# Mutating a nanobody against a putative pterin-4-alpha-carbinolamine dehydratase

Our target was a putative pterin-4-alpha-carbinolamine dehydratase from Flavobacteriales.

Target sequence: MNRLLSEEEVNQELKKISSSWNIKSKFLERQFVFKNFNDAFNFMKLVSVKCEDLNHHPKWTNVYNKVSVELYTHDLDGLTKKDFELCSFMDETFDKN

Starting nanobody, numbered sequentially along the chain: QVQLQESGGGLVQAGGSLRLSCAASGRTSSINAYGWYRQAPGKEREFVATILSSGNTRYADSVKGRFTISRDNAKNTVYLQMNSLKPEDTAVYYCAAGTSKYRYITPNPEAYDYWGQGTQVTVSS

The predicted pose of the binder on its target:
């Protein structure tokens, strides 16, 4: 069951993901920069499979070799484990390139 | 008002160690987070590590496993133990402090209200 994380739980989850993830207001955010467009788009393609598996989707923008990501659980108005699961998957997917 | 003074910088060979200190003075009771940042010539200021009053710590990916942040509340001092130093660690290191409105271990420098003047660390190859 997806639930809102406490402030302490968020801080513990932040320790587990890349230091490139920030919290701005209530959103997790990170920009990924790739060598070229094809790598950026392939990243989004791989991540999209995980998004469908979790039924949890980011707000994201691709401009050429850059993918800017915001993660947030809108129906709970906060951060949940699903947000951090996607962060971890994105980090791992990015690091394999 | 809070004042921060870094010390412990210097020249060290690659693979060596240094321990930076940051002494806080003034109204230190309101501080709930300390951080270390660094800036190499021609580069933007970069997050290194943070520690909350709760004891929670977070490290930049580039220093994780090599650097340790800690604090001594009795001395109002925060430390950065830097091991396995690399030439890429060469920079001016800044101590930063944030007050009670600061809630997350975030690399965002805007979360910090007070900054020291910096101490130079140079790592020779």
């Amino acid at each position: 069951m997806n639930r809102l994380l406490s402030e302490e739980e968020v801080n513990q989850e932040l320790k587990k993901i890349s230091s490139s993830w920030n919290i701005k207001s209530k959103f997790l955010e990170r920009q990924f920069v790739f060598k070229n467009f094809n790598d950026a788009f392939n990243f989004m393609k791989l991540v999209s499979v995980k998004c469908e598996d979790l039924n949890h989707h980011p707000k994201w923008t691709n401009v050429y070799n850059k993918v800017s990501v915001e993660l947030y659980t809108h129906d709970l108005d906060g951060l949940t484990k699903k947000d951090f699961e996607l962060c971890s998957f994105m980090d791992e997917t990015f690091d394999k390139n | 008002q809070v004042q921060l003074q870094e010390s412990g910088g210097g020249l060290v060979q690659a693979g060596g160690s240094l321990r930076l200190s940051c002494a806080a003075s003034g109204r230190t009771s309101s501080i709930n987070a300390y951080g270390w940042y660094r800036q190499a010539p021609g580069k933007e200021r970069e997050f290194v590590a943070t520690i909350l009053s709760s004891g929670n710590t977070r490290y930049a990916d580039s220093v994780k496993g090599r650097f340790t942040i800690s604090r001594d509340n009795a001395k109002n001092t925060v430390y950065l133990q830097m091991n396995s130093l690399k030439p890429e660690d060469t920079a001016v290191y800044y101590c930063a402090a944030g007050t009670s409105k600061y809630r997350y271990i975030t690399p965002n420098p805007e979360a910090y209200d007070y900054w020291g003047q910096g101490t130079q660390v140079t790592v020779s190859s």

All the structures and binding effects that follow were computed, not measured.

## Step 1: Y104H and P107I

We began in the nanobody's CDR3 loop, with Y104H and P107I. Y104 lay against the target's E7, V10 and I23, while P107 rested on its N22.

The short version for this pair: much worse predicted binding. The model could no longer place the nanobody with confidence. A smaller, more polar ring or the loss of proline's stiffness might have been responsible, and the starting design remained the running best.

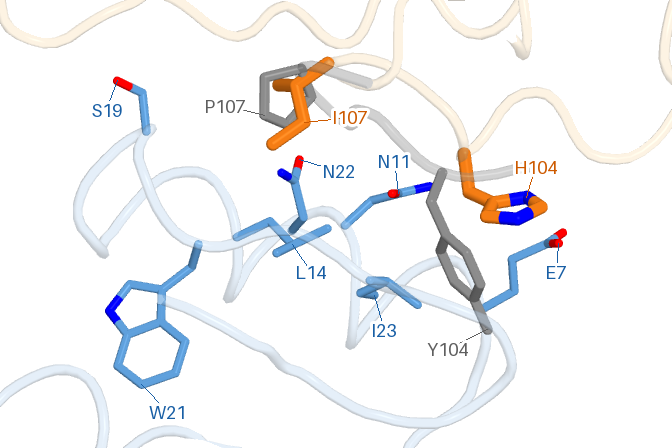
Y104H and P107I overlaid on the earlier pose, with old side chains gray, new ones orange, and target residues, including E7, N22 and I23, blue. Dashes in these pictures mark polar contacts in a single prediction; the text follows the consensus of the predictions, so the two can differ.

## Step 2: I105N

Next came I105N. The binder's isoleucine touched target N11 and K15, and its backbone hydrogen-bonded to N11.

Our comment on this prediction: the mutation seemed to hurt binding badly. No reliable pose emerged. Asparagine could have offered the same backbone bond, so the loss of nonpolar surface was the likelier cause.

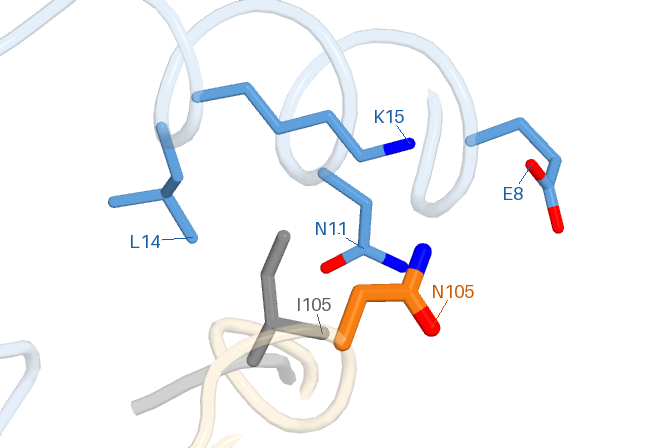
I105N beside target E8, N11, L14 and K15.

## Step 3: R103Y and N108T

Here we had R103Y with N108T. The binder's R103 leaned on target E7, formed a salt bridge with it, and hydrogen-bonded through its backbone to target N11. N108 only grazed target N22.

Our model suggested that the pair severely hindered recognition of the target, and it gave no trustworthy complex. It was tempting to blame the salt bridge, but two residues had changed together.

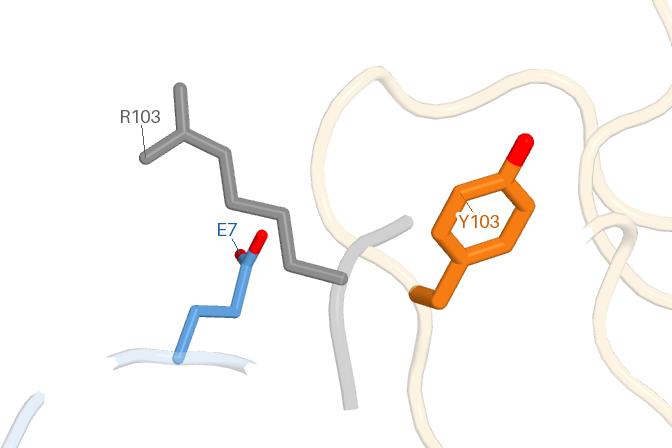
R103Y overlaid on the earlier pose, near target E7.

## Step 4: G98M and S100K

G98M and S100K changed two CDR3 residues that had no lasting contact with the target.

Carrying both, the modelled complex appeared more stable than the running best, so we kept them. Neither new residue engaged the target steadily. Elsewhere, the binder's K64 gained a hydrogen bond to the backbone of target I17, and the binder's N56 lost one to target K15. Perhaps the loop's shape shifted, but the contacts gave no clear explanation.

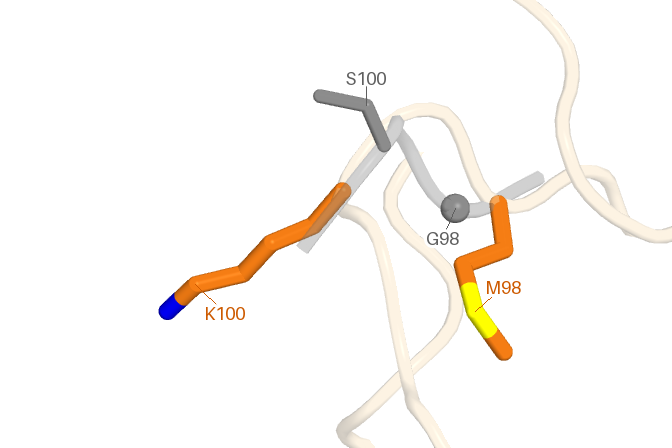
G98M and S100K, with no target residue close enough to be drawn.

## Step 5: N56F and Y104E

On that new running best came N56F and Y104E. N56, in CDR2, hydrogen-bonded to target E8 and Q12, and Y104 still covered target E7, V10 and I23.

In short, binding was predicted to be far worse, with no dependable placement. Phenylalanine's side chain lacked the amide's hydrogen-bonding groups, and glutamate would have put a negative charge beside target E7. Either might have been enough.

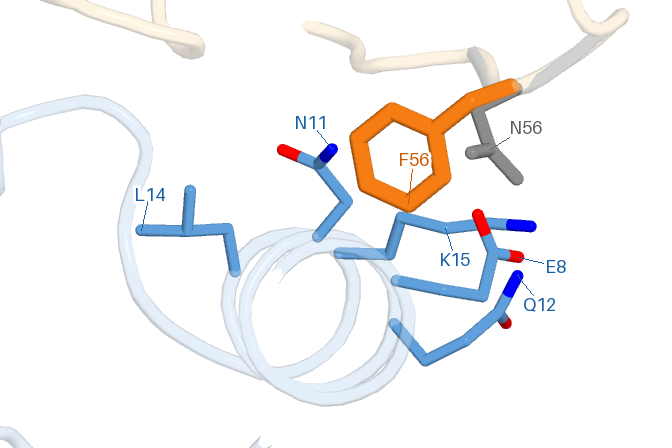
N56F overlaid on the earlier pose, near target E8, N11 and Q12.

## Step 6: N56D

N56D came alone, turning the amide that bonded to target E8 and Q12 into an acid of nearly the same shape.

The verdict: it seemed to hurt modelled binding a great deal. The pose became uncertain. With size hardly changed, the likely trouble was a lost hydrogen-bond donor and repulsion from E8.

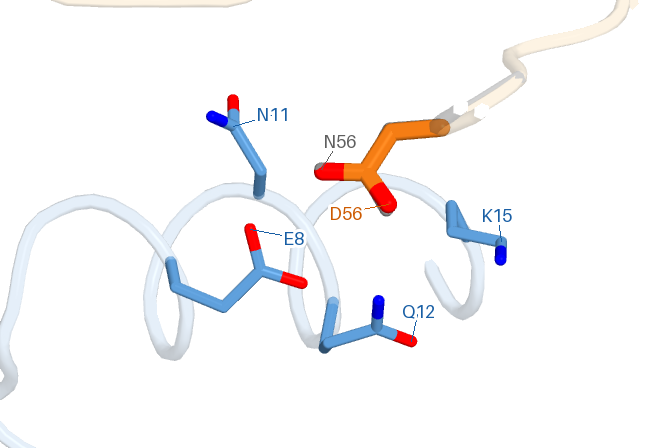
N56D overlaid on the earlier pose, near target E8, N11, Q12 and K15.

## Step 7: L52D and P107R

This step joined L52D to P107R. The binder's L52 just brushed target N11, and P107 sat against target N22.

The calculation suggested that recognition was greatly impaired, leaving no contacts we could trust. Both variants lacking P107 had now fared poorly, which hinted that the proline shaped CDR3, although each carried a second mutation.

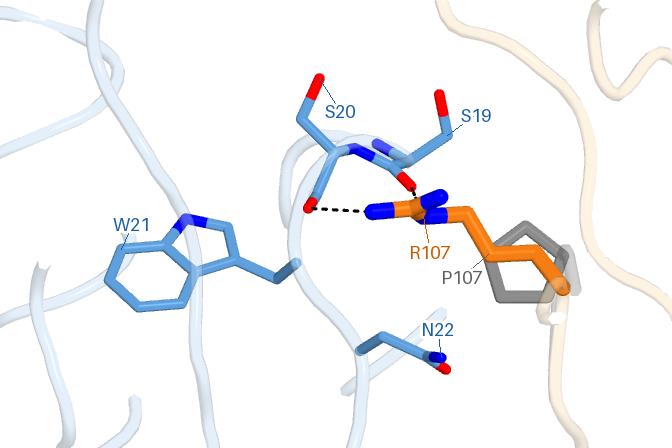
P107R beside target S19, S20, W21 and N22.

## Step 8: T106F

T106F replaced a CDR3 threonine that hydrogen-bonded to the target's N22.

With this mutation, the predicted complex appeared far less stable than the running best, and its geometry was unresolved. Presumably the site missed the small polar side chain, had no room for a ring, or both.

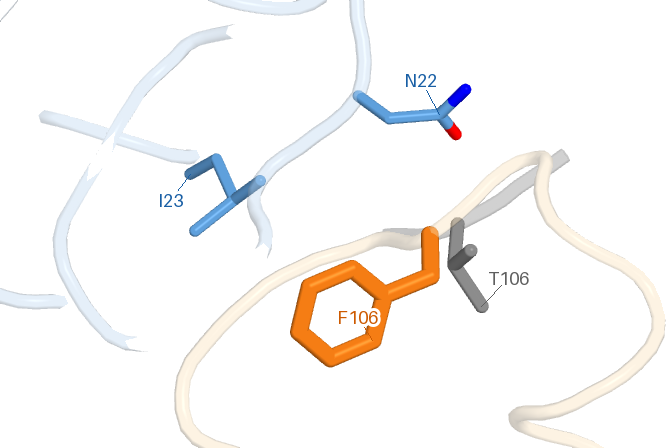
T106F beside target N22 and I23.

## Step 9: N56R

What about a positive charge at position 56? N56R put arginine where asparagine had bonded to target E8 and Q12.

The short answer: binding was predicted to be much weaker. No convincing pose was found, despite the chance of pairing with E8. Since aspartate had also done badly, the position probably needed asparagine's short reach and particular hydrogen bonds more than a charge of either sign.

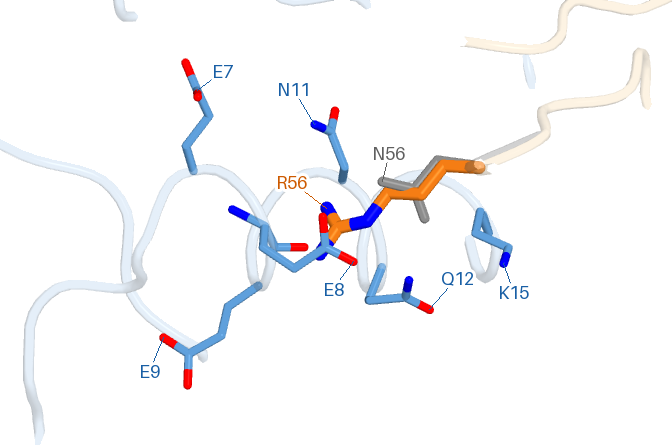
N56R overlaid on the earlier pose, near target E8, N11 and Q12.

## Step 10: N56D and R58V

N56D returned, together with R58V. Alongside N56 and its bonds to target E8 and Q12, the binder's R58 lay on target L14 and hydrogen-bonded to the target backbone at S18 and W21.

Our note on this pair: it seemed to hurt predicted binding severely. The model settled on no clear arrangement. Valine could not have replaced arginine's bonds, but N56D alone had already been very costly, so the effect of R58V stayed hidden.

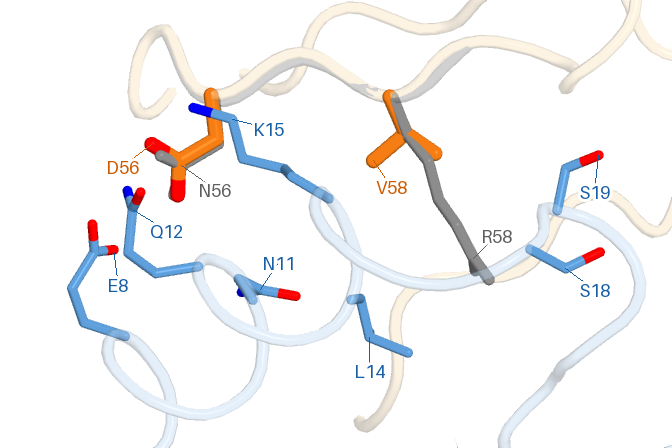
N56D and R58V overlaid on the earlier pose, near target E8, Q12, L14 and S18.

## Step 11: Y104S

Y104S changed only the tyrosine that rested on target E7, V10 and I23.

Our model suggested that it sharply hindered recognition, with no credible pose remaining. Serine kept a hydroxyl but gave up the ring and its reach. That pointed to broad aromatic packing as the important feature, consistent with the histidine and glutamate variants.

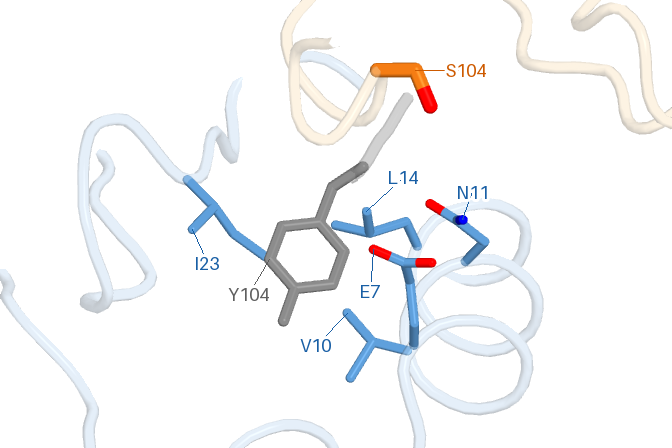
Y104S overlaid on the earlier pose, near target E7, V10 and I23.

## Step 12: I105E

Then came I105E. In the running best, this isoleucine pressed against target N11 and bonded to it through the backbone.

Carrying glutamate there, the computed complex appeared much less stable than the running best, and its contacts could not be assigned. Two polar replacements, one neutral and one charged, now suggested that this spot on the target's helix preferred a nonpolar partner.

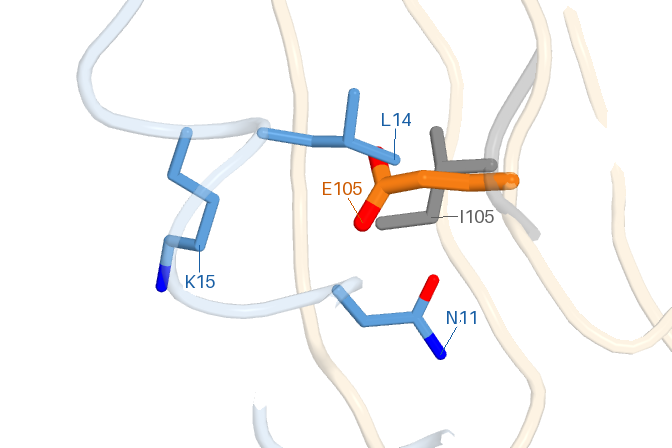
I105E beside target N11, L14 and K15.

## Step 13: T57D and R103Y

Now R103Y was paired with T57D. The binder's T57 scarcely reached target K15, while R103 had its packing and salt bridge with target E7 and its backbone bond to target N11.

The short version here: little or no change in predicted binding, so the running best stayed. Y103 lost the salt bridge but kept the packing and backbone bond, and D57 formed a salt bridge with target K15. One bridge may have compensated for the other, or neither mattered much. Either way, arginine was replaceable in this setting, which cast some suspicion on N108T in step 3.

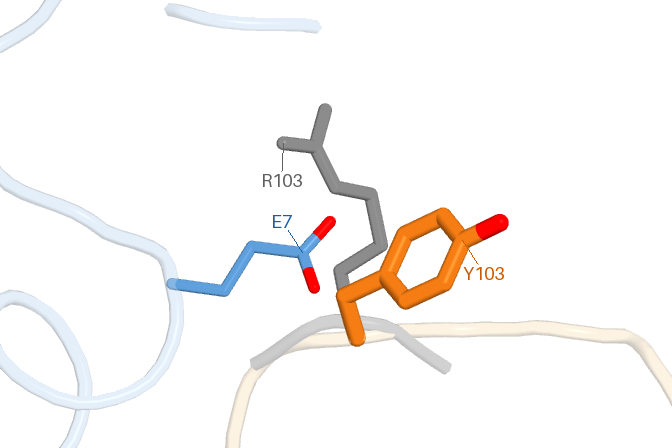
R103Y beside target E7.

## Step 14: L52N

L52N swapped the CDR2 leucine that skimmed target N11 for a polar residue of similar size.

Our reading of the prediction: it seemed to help binding, and the variant became the running best. N52 itself still made only marginal contact with N11, but the binder's N56 now nestled against target N11, and its I105 against target L14. The benefit was plausibly indirect, letting these neighbours settle onto the helix.

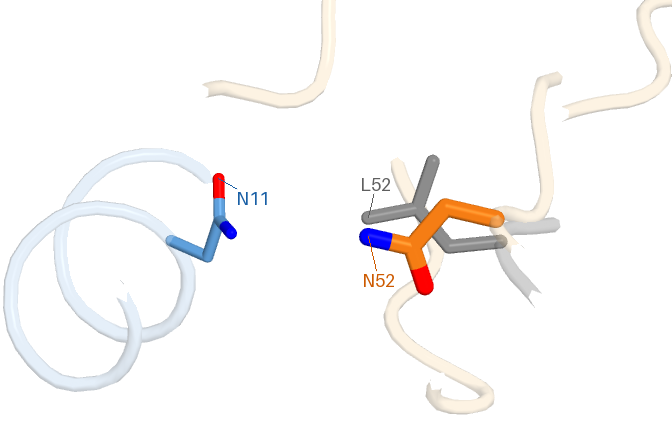
L52N beside target N11.

## Step 15: Y104A and T106Q

Y104A and T106Q altered the binder's ring over target E7, V10 and I23, along with its hydrogen-bonding partner for target N22.

The model indicated much poorer recognition and offered no firm pose. Losing the ring could have sufficed, as with Y104S, so we could not judge the longer glutamine separately.

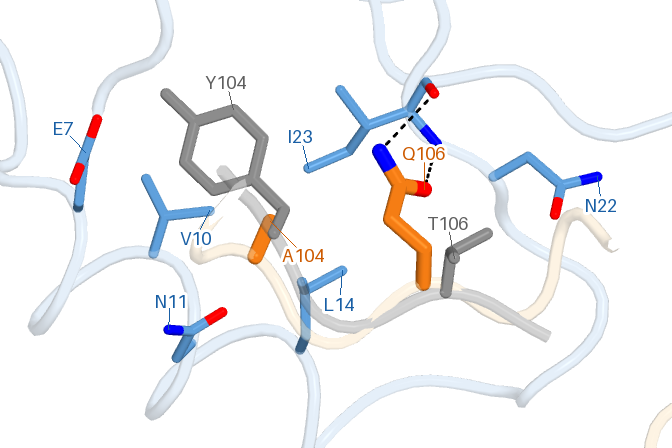
Y104A and T106Q beside target E7, V10, N22 and I23.

## Step 16: N56K and I105Y

Next were N56K and I105Y. By now N56 bonded to target E8 and Q12 and touched N11, while I105 contacted target N11 and L14 and kept its backbone bond.

With the pair in place, the modelled complex looked far less stable than the running best, and the nanobody's position was uncertain. Two larger side chains may have crowded the helix around N11, though we could not divide the blame.

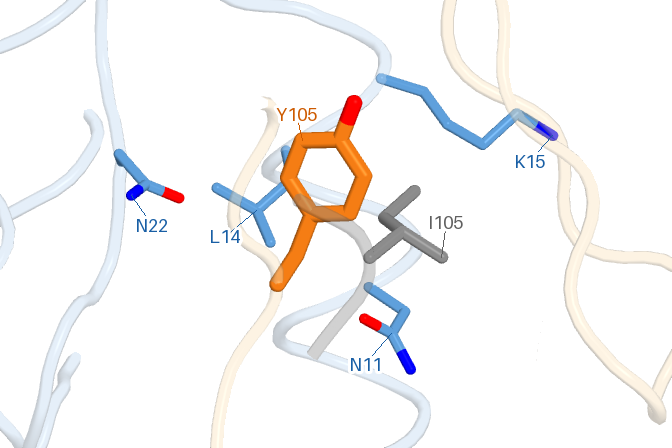
I105Y overlaid on the earlier pose, near target N11, L14, K15 and N22.

## Step 17: N56D and I105G

N56D and I105G revisited the same binder residues, one facing target E8, N11 and Q12, the other target N11 and L14.

In brief: binding was expected to be far worse, without an interpretable pose. Aspartate had already been damaging alone. Glycine would also have removed the side-chain packing and loosened the loop, but its share was unknown.

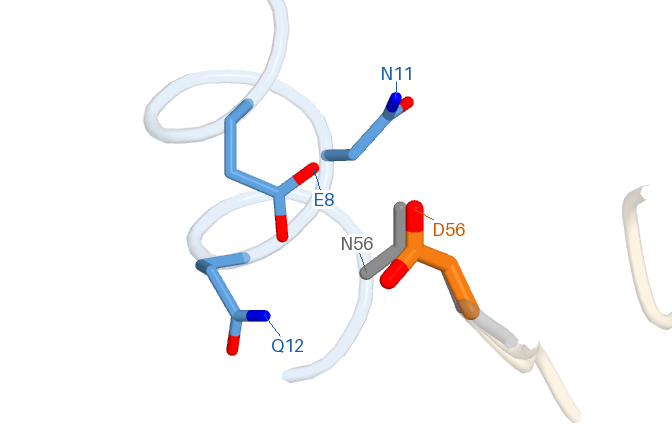
N56D overlaid on the earlier pose, near target E8, N11 and Q12.

## Step 18: N56R

N56R came up again, this time with L52N present and the original asparagine touching target N11 as well as bonding to E8 and Q12.

The comment this time: it seemed to hurt computed binding heavily. No well-defined complex resulted, so the change at position 52 had apparently not made a long, charged side chain any more suitable.

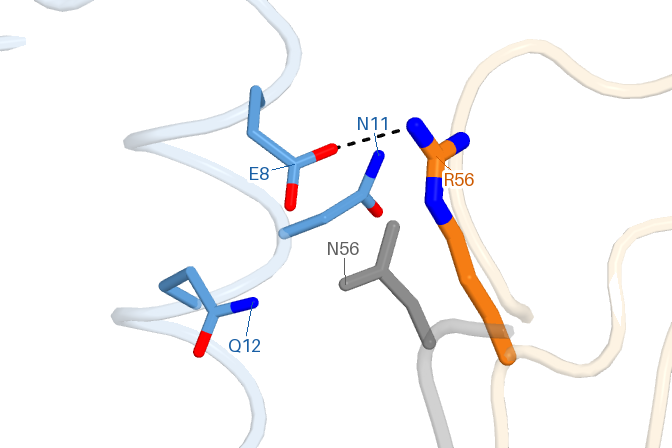
N56R beside target E8, N11 and Q12.

## Step 19: S54K and Y102L

S54K in CDR2 arrived with Y102L in CDR3. Neither original residue was in regular contact with the target.

Our model suggested that the pair enhanced recognition of the target, and we carried both forward. K54 lightly touched target E8, while L102 made no consistent contact. Attraction between lysine and this acidic stretch of helix was plausible, but no salt bridge appeared, and neither mutation was tested alone.

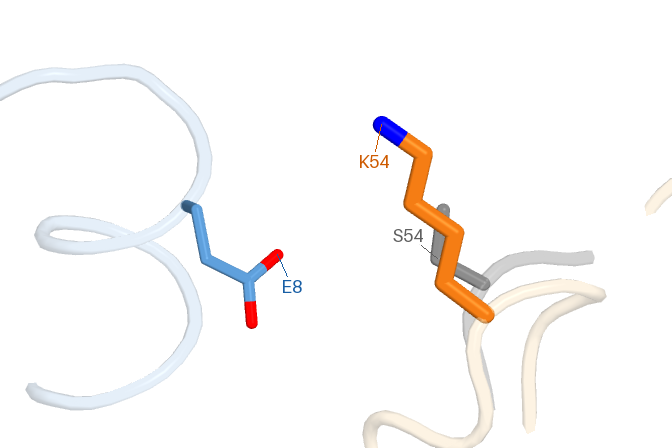
S54K beside target E8.

## L52N, S54K, G98M, S100K and Y102L together

The best design overall combined these five mutations. It was predicted to bind far better than the starting nanobody, although confidence in its interface was only moderate.

Final sequence: QVQLQESGGGLVQAGGSLRLSCAASGRTSSINAYGWYRQAPGKEREFVATINSKGNTRYADSVKGRFTISRDNAKNTVYLQMNSLKPEDTAVYYCAAMTKKLRYITPNPEAYDYWGQGTQVTVSS

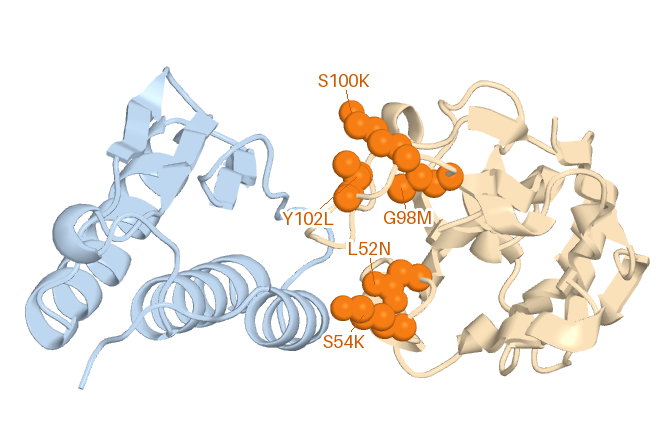
The whole final complex, with the target pale blue, the binder pale orange, and the side chains that differ from the start as orange spheres.

So what did this target want? Along its helix, the predictions favored a short, neutral amide at binder position 56, facing target E8 and N11, and a nonpolar isoleucine at 105 against N11. They favored a large aromatic ring at 104, over target E7, V10 and I23. Position 103 supplied packing on E7 and a backbone bond to N11, with arginine or, alongside T57D, tyrosine.

Along the target's loop, the predictions favored a small hydrogen-bonding residue at binder position 106, facing N22. The binder's P107 rested on that same residue, and its R58 reached the target backbone at S18 and W21. Both looked worth keeping, though neither was changed alone. The framework took part too, with F47 on target S19, D61 bonding to S18 and S19, and K64 to the backbone of I17, but those positions were never varied.

The predictions argued against a charge at 56, a small or polar replacement for the ring at 104, polar residues at 105, and a bulky ring at 106. Every predicted gain came from positions with little or no direct contact, so the favored approach was to preserve the central contacts and vary the residues around them.